# A helical minibinder on the strands of Toll-like receptor 3

A phenylalanine near the end of the target chain offers a binder a broad aromatic ring to rest against. Beside it lies a charged patch of arginines and aspartates, and beyond that a stretch of tyrosines, methionines and leucines. The target is Toll-like receptor 3 from Rotaria magnacalcarata, possibly a single domain of it.

Target sequence: MANLWSLSMLYLSNSKLTTLPVAIGKIKSLTCINLDNSTNICSIQSINGLPNLHMLSTLNCGITNILLNLPNICYLDMSNNRLTNLVGIKTLAQIQQIKEFASLRINNNTLADLPSVIYNITALVYLDIRNNLFSKSKLTKIVAEFKVSNPSLIFFY

Starting minibinder: MSKETEKEIKKEMRKEAIKILKEILKEAEEIHKEYDMSEEDEEELDKFLRGVNWVFHPLLLMLRN

Predicted starting complex, target first:
């Protein structure tokens, strides 16, 4: 039986796990995962490819990269992590099938630049990059780029 | 009420929910731009932004066909 209109949520906030069990990747009906404050997690690869995942929050988890194949993701919160780059964002931008609203929170990381592909994510409506390692001159350039490519972007910097 | 009418009502409700979410986020953006915020104010803004998104996105999912 298809449960296309039901929410299937997994709350694992404040977990002491170091990795997500592989079995979580088998729960294809998951639509929302919250891992907030699970500070020992070093890998969330088990959720890669979840076909119905709409919302993922990994606030304060110590995550170092975005390597996510999530075709229906609309809300991605990876704030307060240890991101130094957005390797993998191109894959997410190319396979994401929800075109009407996308929210990306990557504030409070250690990013110093954004990949050029981010300016071409037409579904991106809300972006938060506050409290990273962007220089003032870099931020000026980023703001100017978004004014051209996505002028209605709701942008916190 | 017919199936087509219900489907159209959900579509309109979803559009309105998206509009409201955008208005809330845009107002927060303007406040952030206009005021010199303390560290505590930035933390409260962050809690607000996270909370708004966490309420609205499940609603948007439920209003899909």
């Amino acid at each position: 039986m298809a449960n296309l209109w039901s929410l299937s949520m997994l709350y694992l906030s404040n977990s002491k796990l170091t990795t997500l069990p592989v079995a979580i990747g088998k729960i294809k009906s998951l639509t929302c995962i919250n891992l907030d404050n699970s500070t020992n997690i070093c890998s969330i690869q088990s959720i890669n490819g979840l076909p119905n995942l709409h919302m993922l929050s990994t606030l304060n988890c110590g995550i170092t990269n975005i390597l996510l194949n999530l075709p229906n993701i609309c809300y991605l919160d990876m704030s307060n992590n240890r991101l130094t780059n957005l390797v993998g964002i191109k894959t997410l931008a190319q396979i994401q099938q929800i075109k009407e609203f996308a929210s990306l929170r990557i504030n409070n990381n250690t990013l110093a630049d954004l990949p050029s592909v981010i300016y071409n994510i037409t579904a991106l409506v809300y972006l938060d990059i506050r409290n990273n390692l962007f220089s003032k001159s870099k931020l000026t350039k980023i703001v100017a780029e978004f004014k051209v490519s996505n002028p209605s972007l709701i942008f916190f910097y | 009420m017919s199936k087509e009418t219900e489907k159209e009502i959900k579509k309109e409700m979803r559009k309105e929910a998206i509009k409201i979410l955008k208005e809330i986020l845009k107002e927060a953006e303007e406040i952030h731009k206009e005021y010199d915020m303390s560290e505590e104010d930035e933390e409260e803004l962050d809690k607000f932004l996270r909370g708004v998104n966490w309420v609205f996105h499940p609603l948007l999912l439920m209003l899909r066909n």

All structures and binding outcomes here are computed, and none is backed by experiment.

The binder lays two helices across the target's strands. Its E29, H32, L45 and L49 surround that phenylalanine, target F156, while its E42 and D46 meet the arginines. Further along helix 2, binder W54, H57 and L61 cover the surface around target M55. Mutations are always in the binder, and each variant is built from and compared with the parent, the best design so far.

## The contact faces of the two helices

R14->K, L25->V and R64->E: a worse predicted binder. In helix 1 of the parent, R14 forms a salt bridge with target E100 and L25 rests against target Y126 and I154, while R64 in the tail only grazes target I98. The variant cannot be placed reliably, so its contacts are unknown. Valine may be too short to replace the leucine, but the mutations cannot be separated.

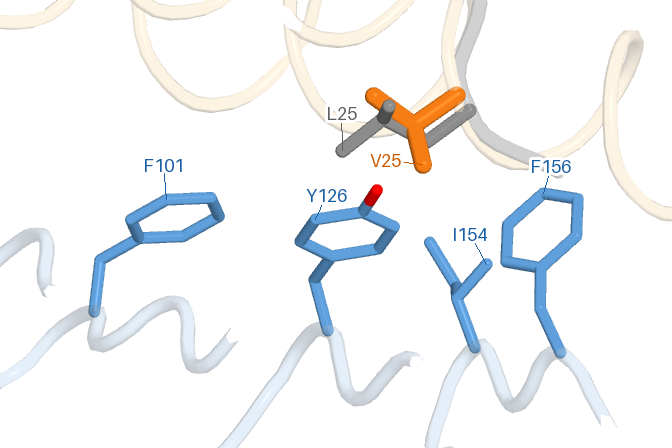
L25->V near target F101, Y126, I154 and F156, with the old side chain gray, the new one orange and the target's residues blue. Dashes in these pictures mark polar contacts in a single prediction; the description keeps to bonds found in a majority of the models.

Carrying R50->E and H57->K, the binder is predicted to bind far worse than the parent. Binder R50 pairs with target D36 and D77, and binder H57 sits among target M55, Y75 and F101, hydrogen bonding to target S103. No dependable complex emerges. Plausibly, glutamate repels the aspartates and lysine brings a charge into a site suited to a ring.

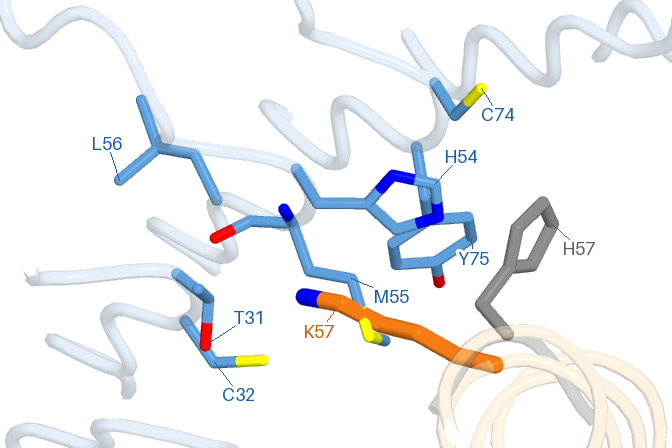
H57->K laid onto the parent's pose, near target H54, M55, C74 and Y75.

The H32->M and L49->Y variant is expected to bind far less strongly than the parent. Both original residues touch target F156, and binder H32 also lies against target R130. The variant's position is unresolved, though a bulky tyrosine might crowd the place where leucine meets the ring.

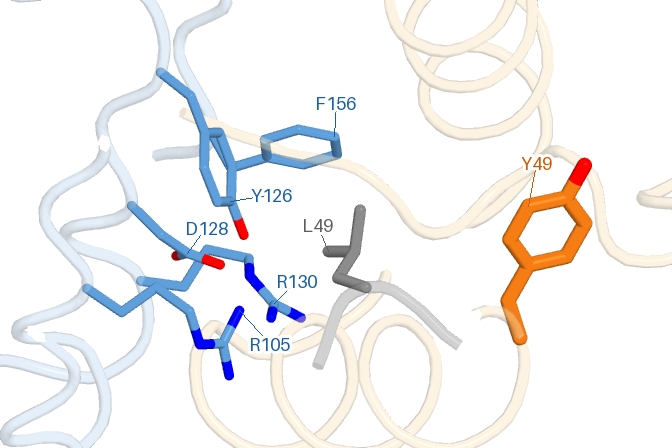
L49->Y laid onto the parent's pose, near target R105, Y126, R130 and F156.

With H32->K and H57->T introduced, predicted affinity falls sharply, and there is no trustworthy structure to inspect. Lysine would put a positive charge beside target R130, and threonine probably cannot cover target M55, Y75 and F101 as the histidine does.

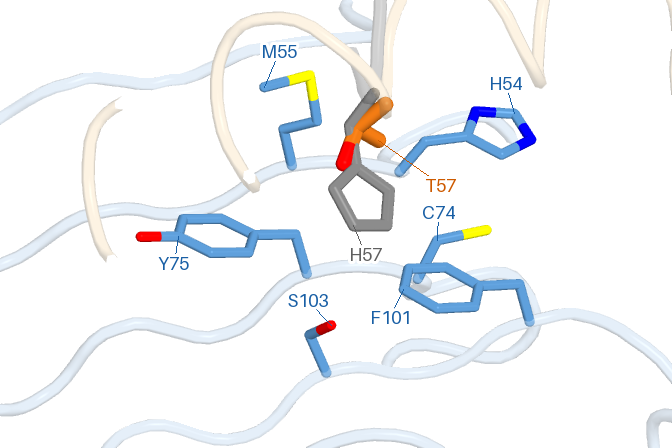
H57->T among target M55, Y75, F101 and S103.

Upon L21->F, L49->K and R64->P, the complex is predicted to form far less readily. In the parent, L21 touches target F101 and L49 touches target F156, while R64 is marginal. The model settles on no clear arrangement. Placing a charged lysine against an otherwise nonpolar contact is one possible cost.

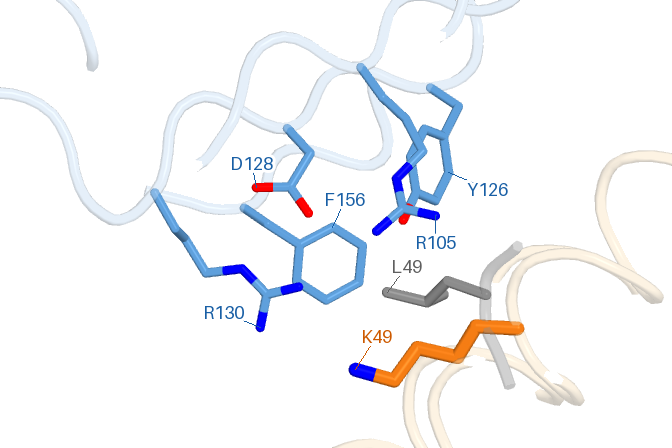
L49->K near target R105, D128, R130 and F156.

Prediction places L21->A with D46->N far below the parent. Binder D46, in helix 2, forms salt bridges with target R105 and R130 and a hydrogen bond with target N107. The new contacts are uncertain, but neutral asparagine cannot make salt bridges, and alanine offers target F101 less surface than leucine.

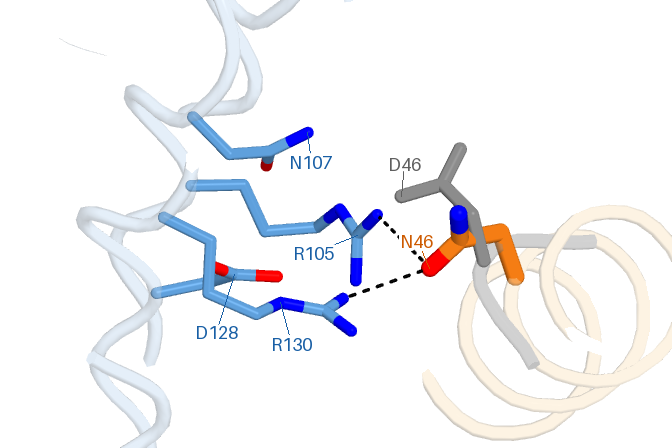
D46->N facing target R105, N107, D128 and R130.

## The two ends of the interface

H32->Y and L61->I: a better predicted binder, and the new parent. Binder Y32 keeps the contacts with target R130 and F156 and adds a hydrogen bond to the backbone of target Y157. At the opposite end, binder I61 meets target L7, T31 and H54 just as leucine does. Tyrosine's longer reach is an appealing explanation, though it is not tested alone. The gain comes despite some losses, including the hydrogen bonds from binder N53 to target S103 and from binder W54 to target Y11.

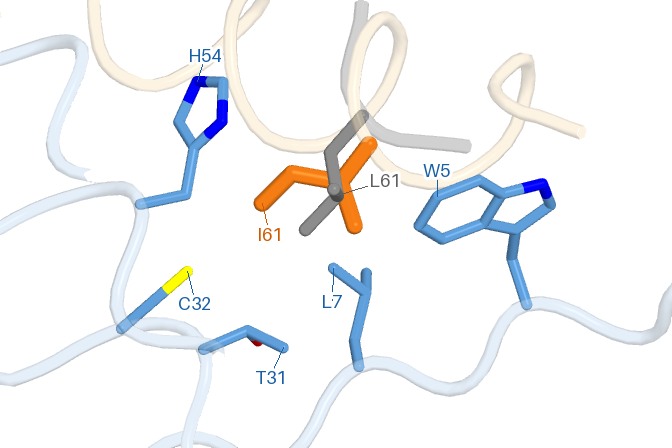
L61->I beside target L7, T31 and H54.

Carrying K26->R and L45->A, the binder is expected to bind far worse than the parent. Binder K26 leans on target I154, and binder L45 on target F156. No reliable placement is found. Arginine preserves the charge, so trimming the leucine looks the harsher change, although either could be responsible.

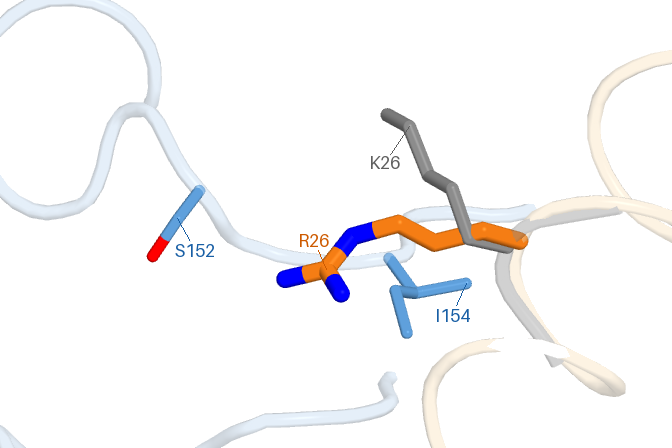
K26->R near target S152 and I154.

The R64->Q and N65->D variant is modelled to bind about as strongly as the parent and is not kept. Binder Q64 turns a glancing contact with target H54 into a hydrogen bond, while position 65 finds no lasting partner before or after. A hydrogen bond from a terminal loop apparently adds little.

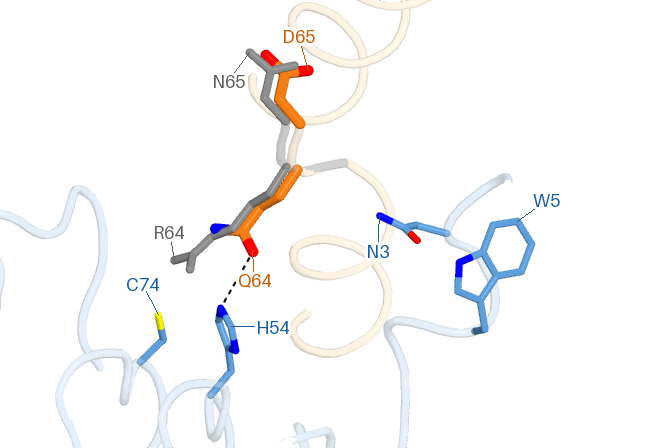
R64->Q and N65->D near target N3, W5, H54 and C74.

## Along helix 2

With H57->R and L63->A introduced, computed affinity drops steeply. In this parent, H57 hydrogen bonds to target H54 and nestles against target M55, C74, Y75 and F101, whereas L63 has no stable target contact. The variant yields no credible complex. Arginine, lysine and threonine at position 57 all accompany large losses, which suggests a preference for the compact ring, though each comes with another mutation.

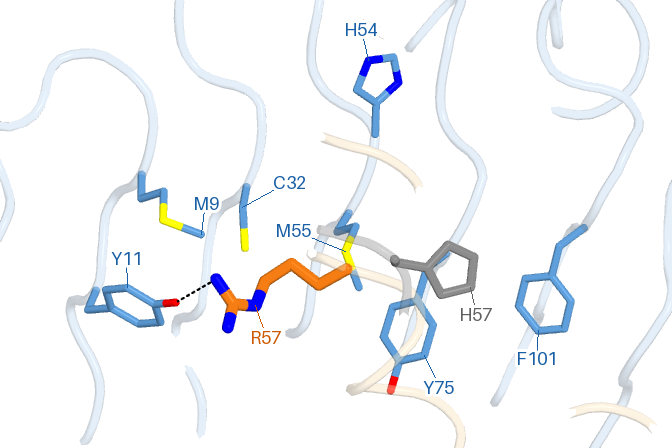
H57->R among target H54, M55, Y75 and F101.

Upon L49->I and R50->N, the modelled complex forms less readily. Binder I49 still reaches target F156, but binder L45 no longer does. Binder N50 only brushes target Y75, D77 and R105, where arginine lies along target L59 and R105. Thinner packing may explain the loss, despite a new contact between binder W54 and target Y11.

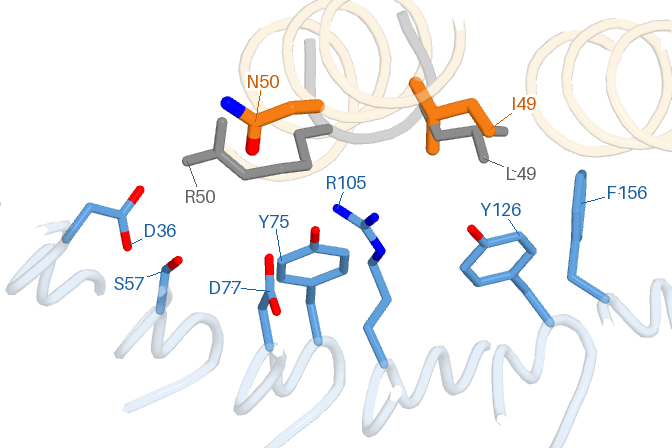
R50->N and L49->I near target Y75, D77, R105 and F156.

Prediction puts L49->T with N53->T below the parent. Binder T49 trades the contact with target F156 for a hydrogen bond to target R105, and binder L45 also leaves the ring. Binder T53 keeps target Y75 but loses target Y126. Although binder W54 gains contacts with target Y11 and Y75, these seem not to repay the lost packing.

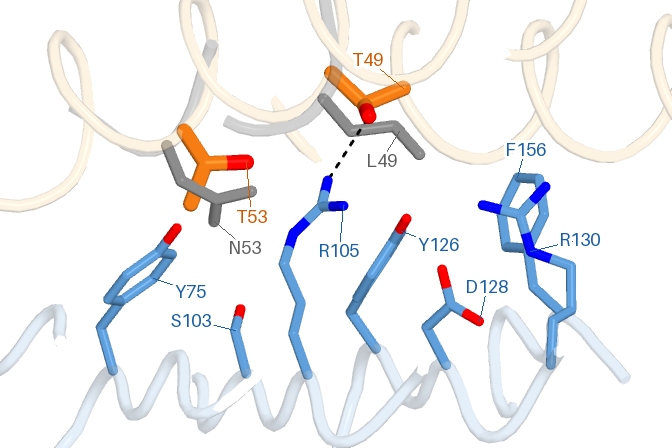
N53->T and L49->T near target Y75, R105, Y126 and F156.

E6->A and I61->Q: a weaker binder in the model. Position 6 has no persistent target contact in either form. Binder Q61 hydrogen bonds to target H54 but gives up target L7 and T31, and binder P58 and M62 also lose target L7. This end of the site appears to prefer a nonpolar side chain to an extra hydrogen bond.

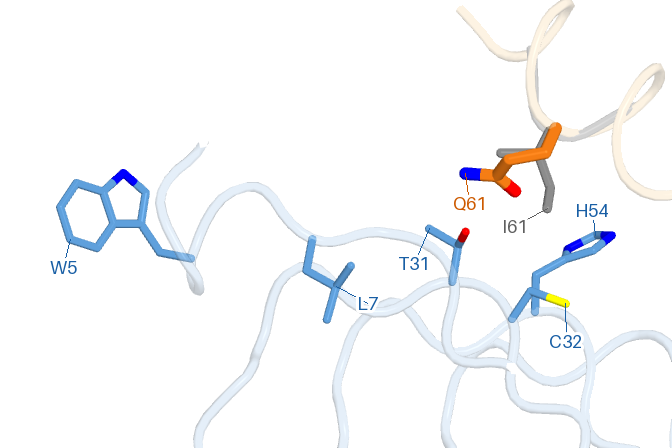
I61->Q beside target L7, T31 and H54.

Carrying R50->K and L63->Q, the binder is predicted to bind far worse than the parent. Binder R50 lies against target L59 and R105, while L63 has no regular partner on the target. The variant's geometry is uncertain. Since lysine keeps the charge, arginine's flat end group, which can stack on another arginine, may be what matters. An effect of losing L63 remains possible too.

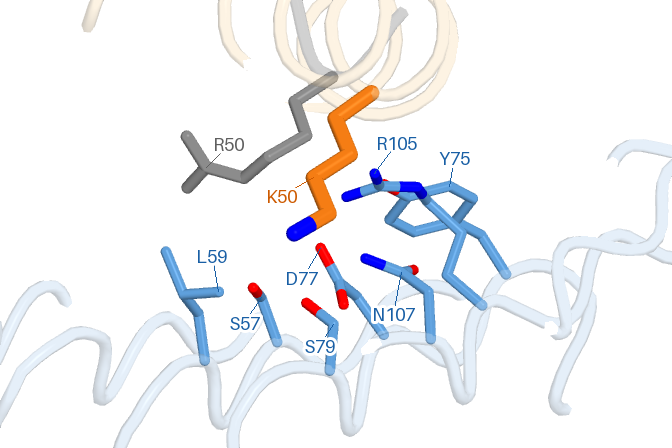
R50->K laid onto the parent's pose, near target L59, D77 and R105.

The N53->H and P58->I variant is expected to bind more strongly than the parent, and replaces it. Binder H53 keeps target Y75 and Y126 and restores the hydrogen bond to target S103. Binder I58 touches target M9 and M55, where proline touches target L7 and M55. Nearby, binder W54 gains target Y11 and binder I61 gains target M55, although a little packing is lost elsewhere. A ring may suit the tyrosines, and removing proline may steady the helix, so neither mutation can claim the gain alone.

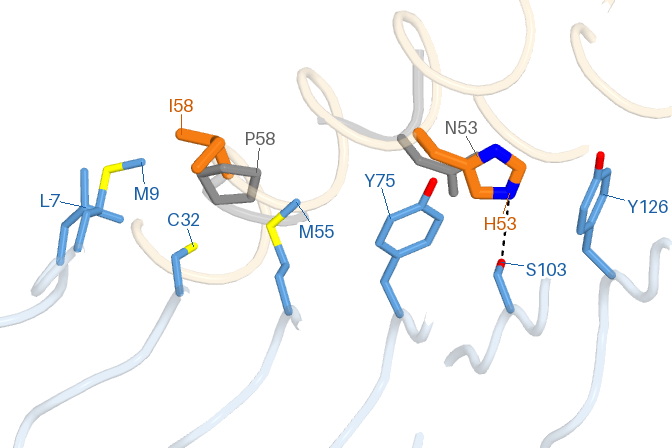
N53->H and P58->I against target M9, M55, Y75, S103 and Y126.

## Helix 1 and its surroundings

With R14->H and M62->S introduced, predicted affinity holds roughly steady, and the parent stays. Binder H14 merely skims target E100 in place of the salt bridge, position 62 makes no consistent contact either way, and binder R64 gains a hydrogen bond to target H54. That salt bridge seems dispensable.

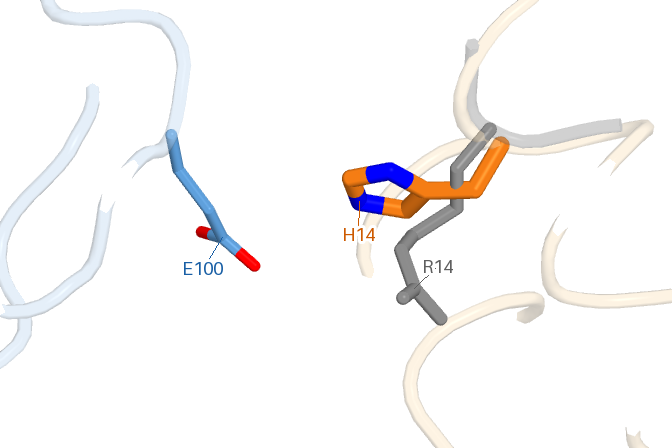
R14->H beside target E100.

Upon R14->Y, E29->F and R64->L, the complex is computed to form far less readily. Binder R14 pairs with target E100 and R64 is peripheral, while binder E29 lies on target I154 and F156 and hydrogen bonds to the backbone of target F155. The variant has no well-defined binding mode. A phenylalanine side chain cannot make that hydrogen bond, so E29->F is a reasonable suspect.

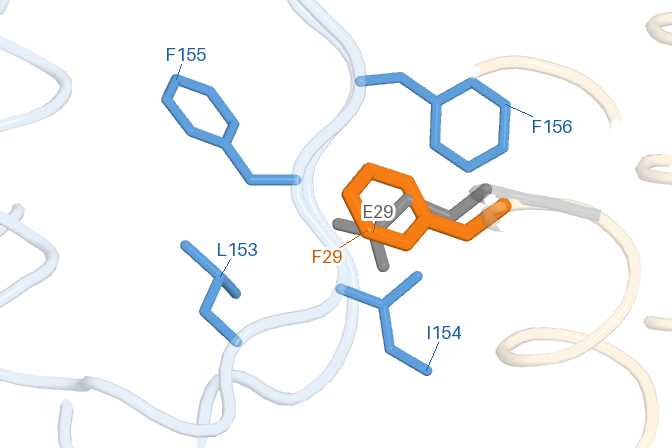
E29->F along target L153, I154, F155 and F156.

Prediction ranks E12->I with E23->K above the parent, and both are carried forward. Neither position holds a steady target contact before or after, and the only interface change is that binder I58 loses target M9. The contacts do not explain this gain.

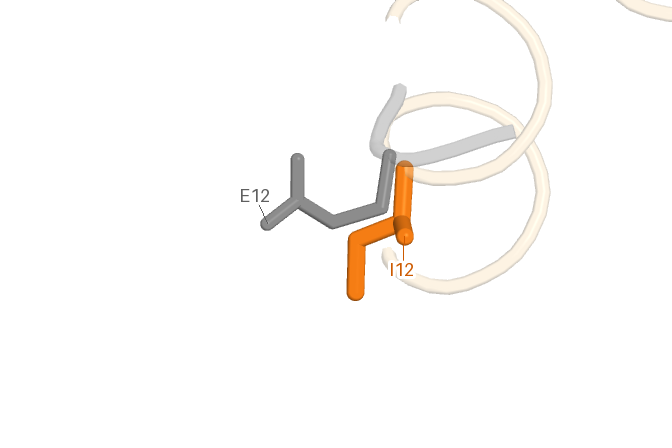
E12->I, with no target residue close enough to be drawn.

L21->A, K33->R and F56->A: a better predicted binder, with all three mutations kept. Where K33 hardly reaches the target, R33 hydrogen bonds to the backbone of target F155 and rests on target Y157. Binder A21 still meets target F101, which A56 now grazes and binder L60 newly contacts. Binder I58 regains target M9, while binder W54 loses a hydrogen bond to target Y11. The arginine may secure the strand, and the alanines may allow a closer fit. Because L21->A is tolerated here, D46->N becomes the likelier cause of their earlier joint loss, although the background differs.

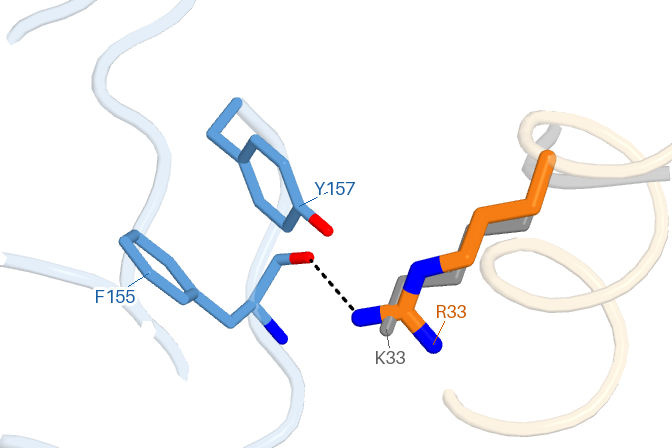
K33->R beside target F155 and Y157.

## The interface as a whole

This last variant is the best overall and is predicted to bind far better than the start, with a confidently modelled interface. It carries E12->I, L21->A, E23->K, H32->Y, K33->R, N53->H, F56->A, P58->I and L61->I.

Final sequence: MSKETEKEIKKIMRKEAIKIAKKILKEAEEIYREYDMSEEDEEELDKFLRGVHWVAHILLIMLRN

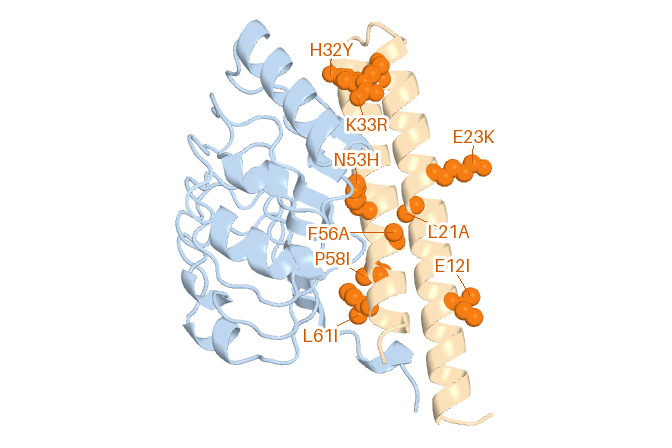
The final complex, with the target pale blue, the binder pale orange and the side chains that differ from the start as orange spheres.

Around target F156, the predictions favor leucines at binder positions 45 and 49, bordered by side chains that hydrogen bond to the target's backbone: E29, Y32 and R33. At target R105 and R130, they favor keeping the binder's acidic E42 and D46, with arginine at 50. Across the tyrosines and methionines they favor the rings of binder H53, W54 and H57, followed by nonpolar isoleucines at 58 and 61. In helix 1, binder L25 covers target Y126 and I154, and alanine can suffice at 21.

Since mutations come in groups, the cautions are inferences. The predictions disfavor replacing binder H57 or R50, neutralizing D46, shortening L45, losing the hydrogen bond of E29, or putting a bulky, charged or beta-branched residue at 49. At binder positions 49 and 61, they favor keeping nonpolar packing over trading it for a hydrogen bond.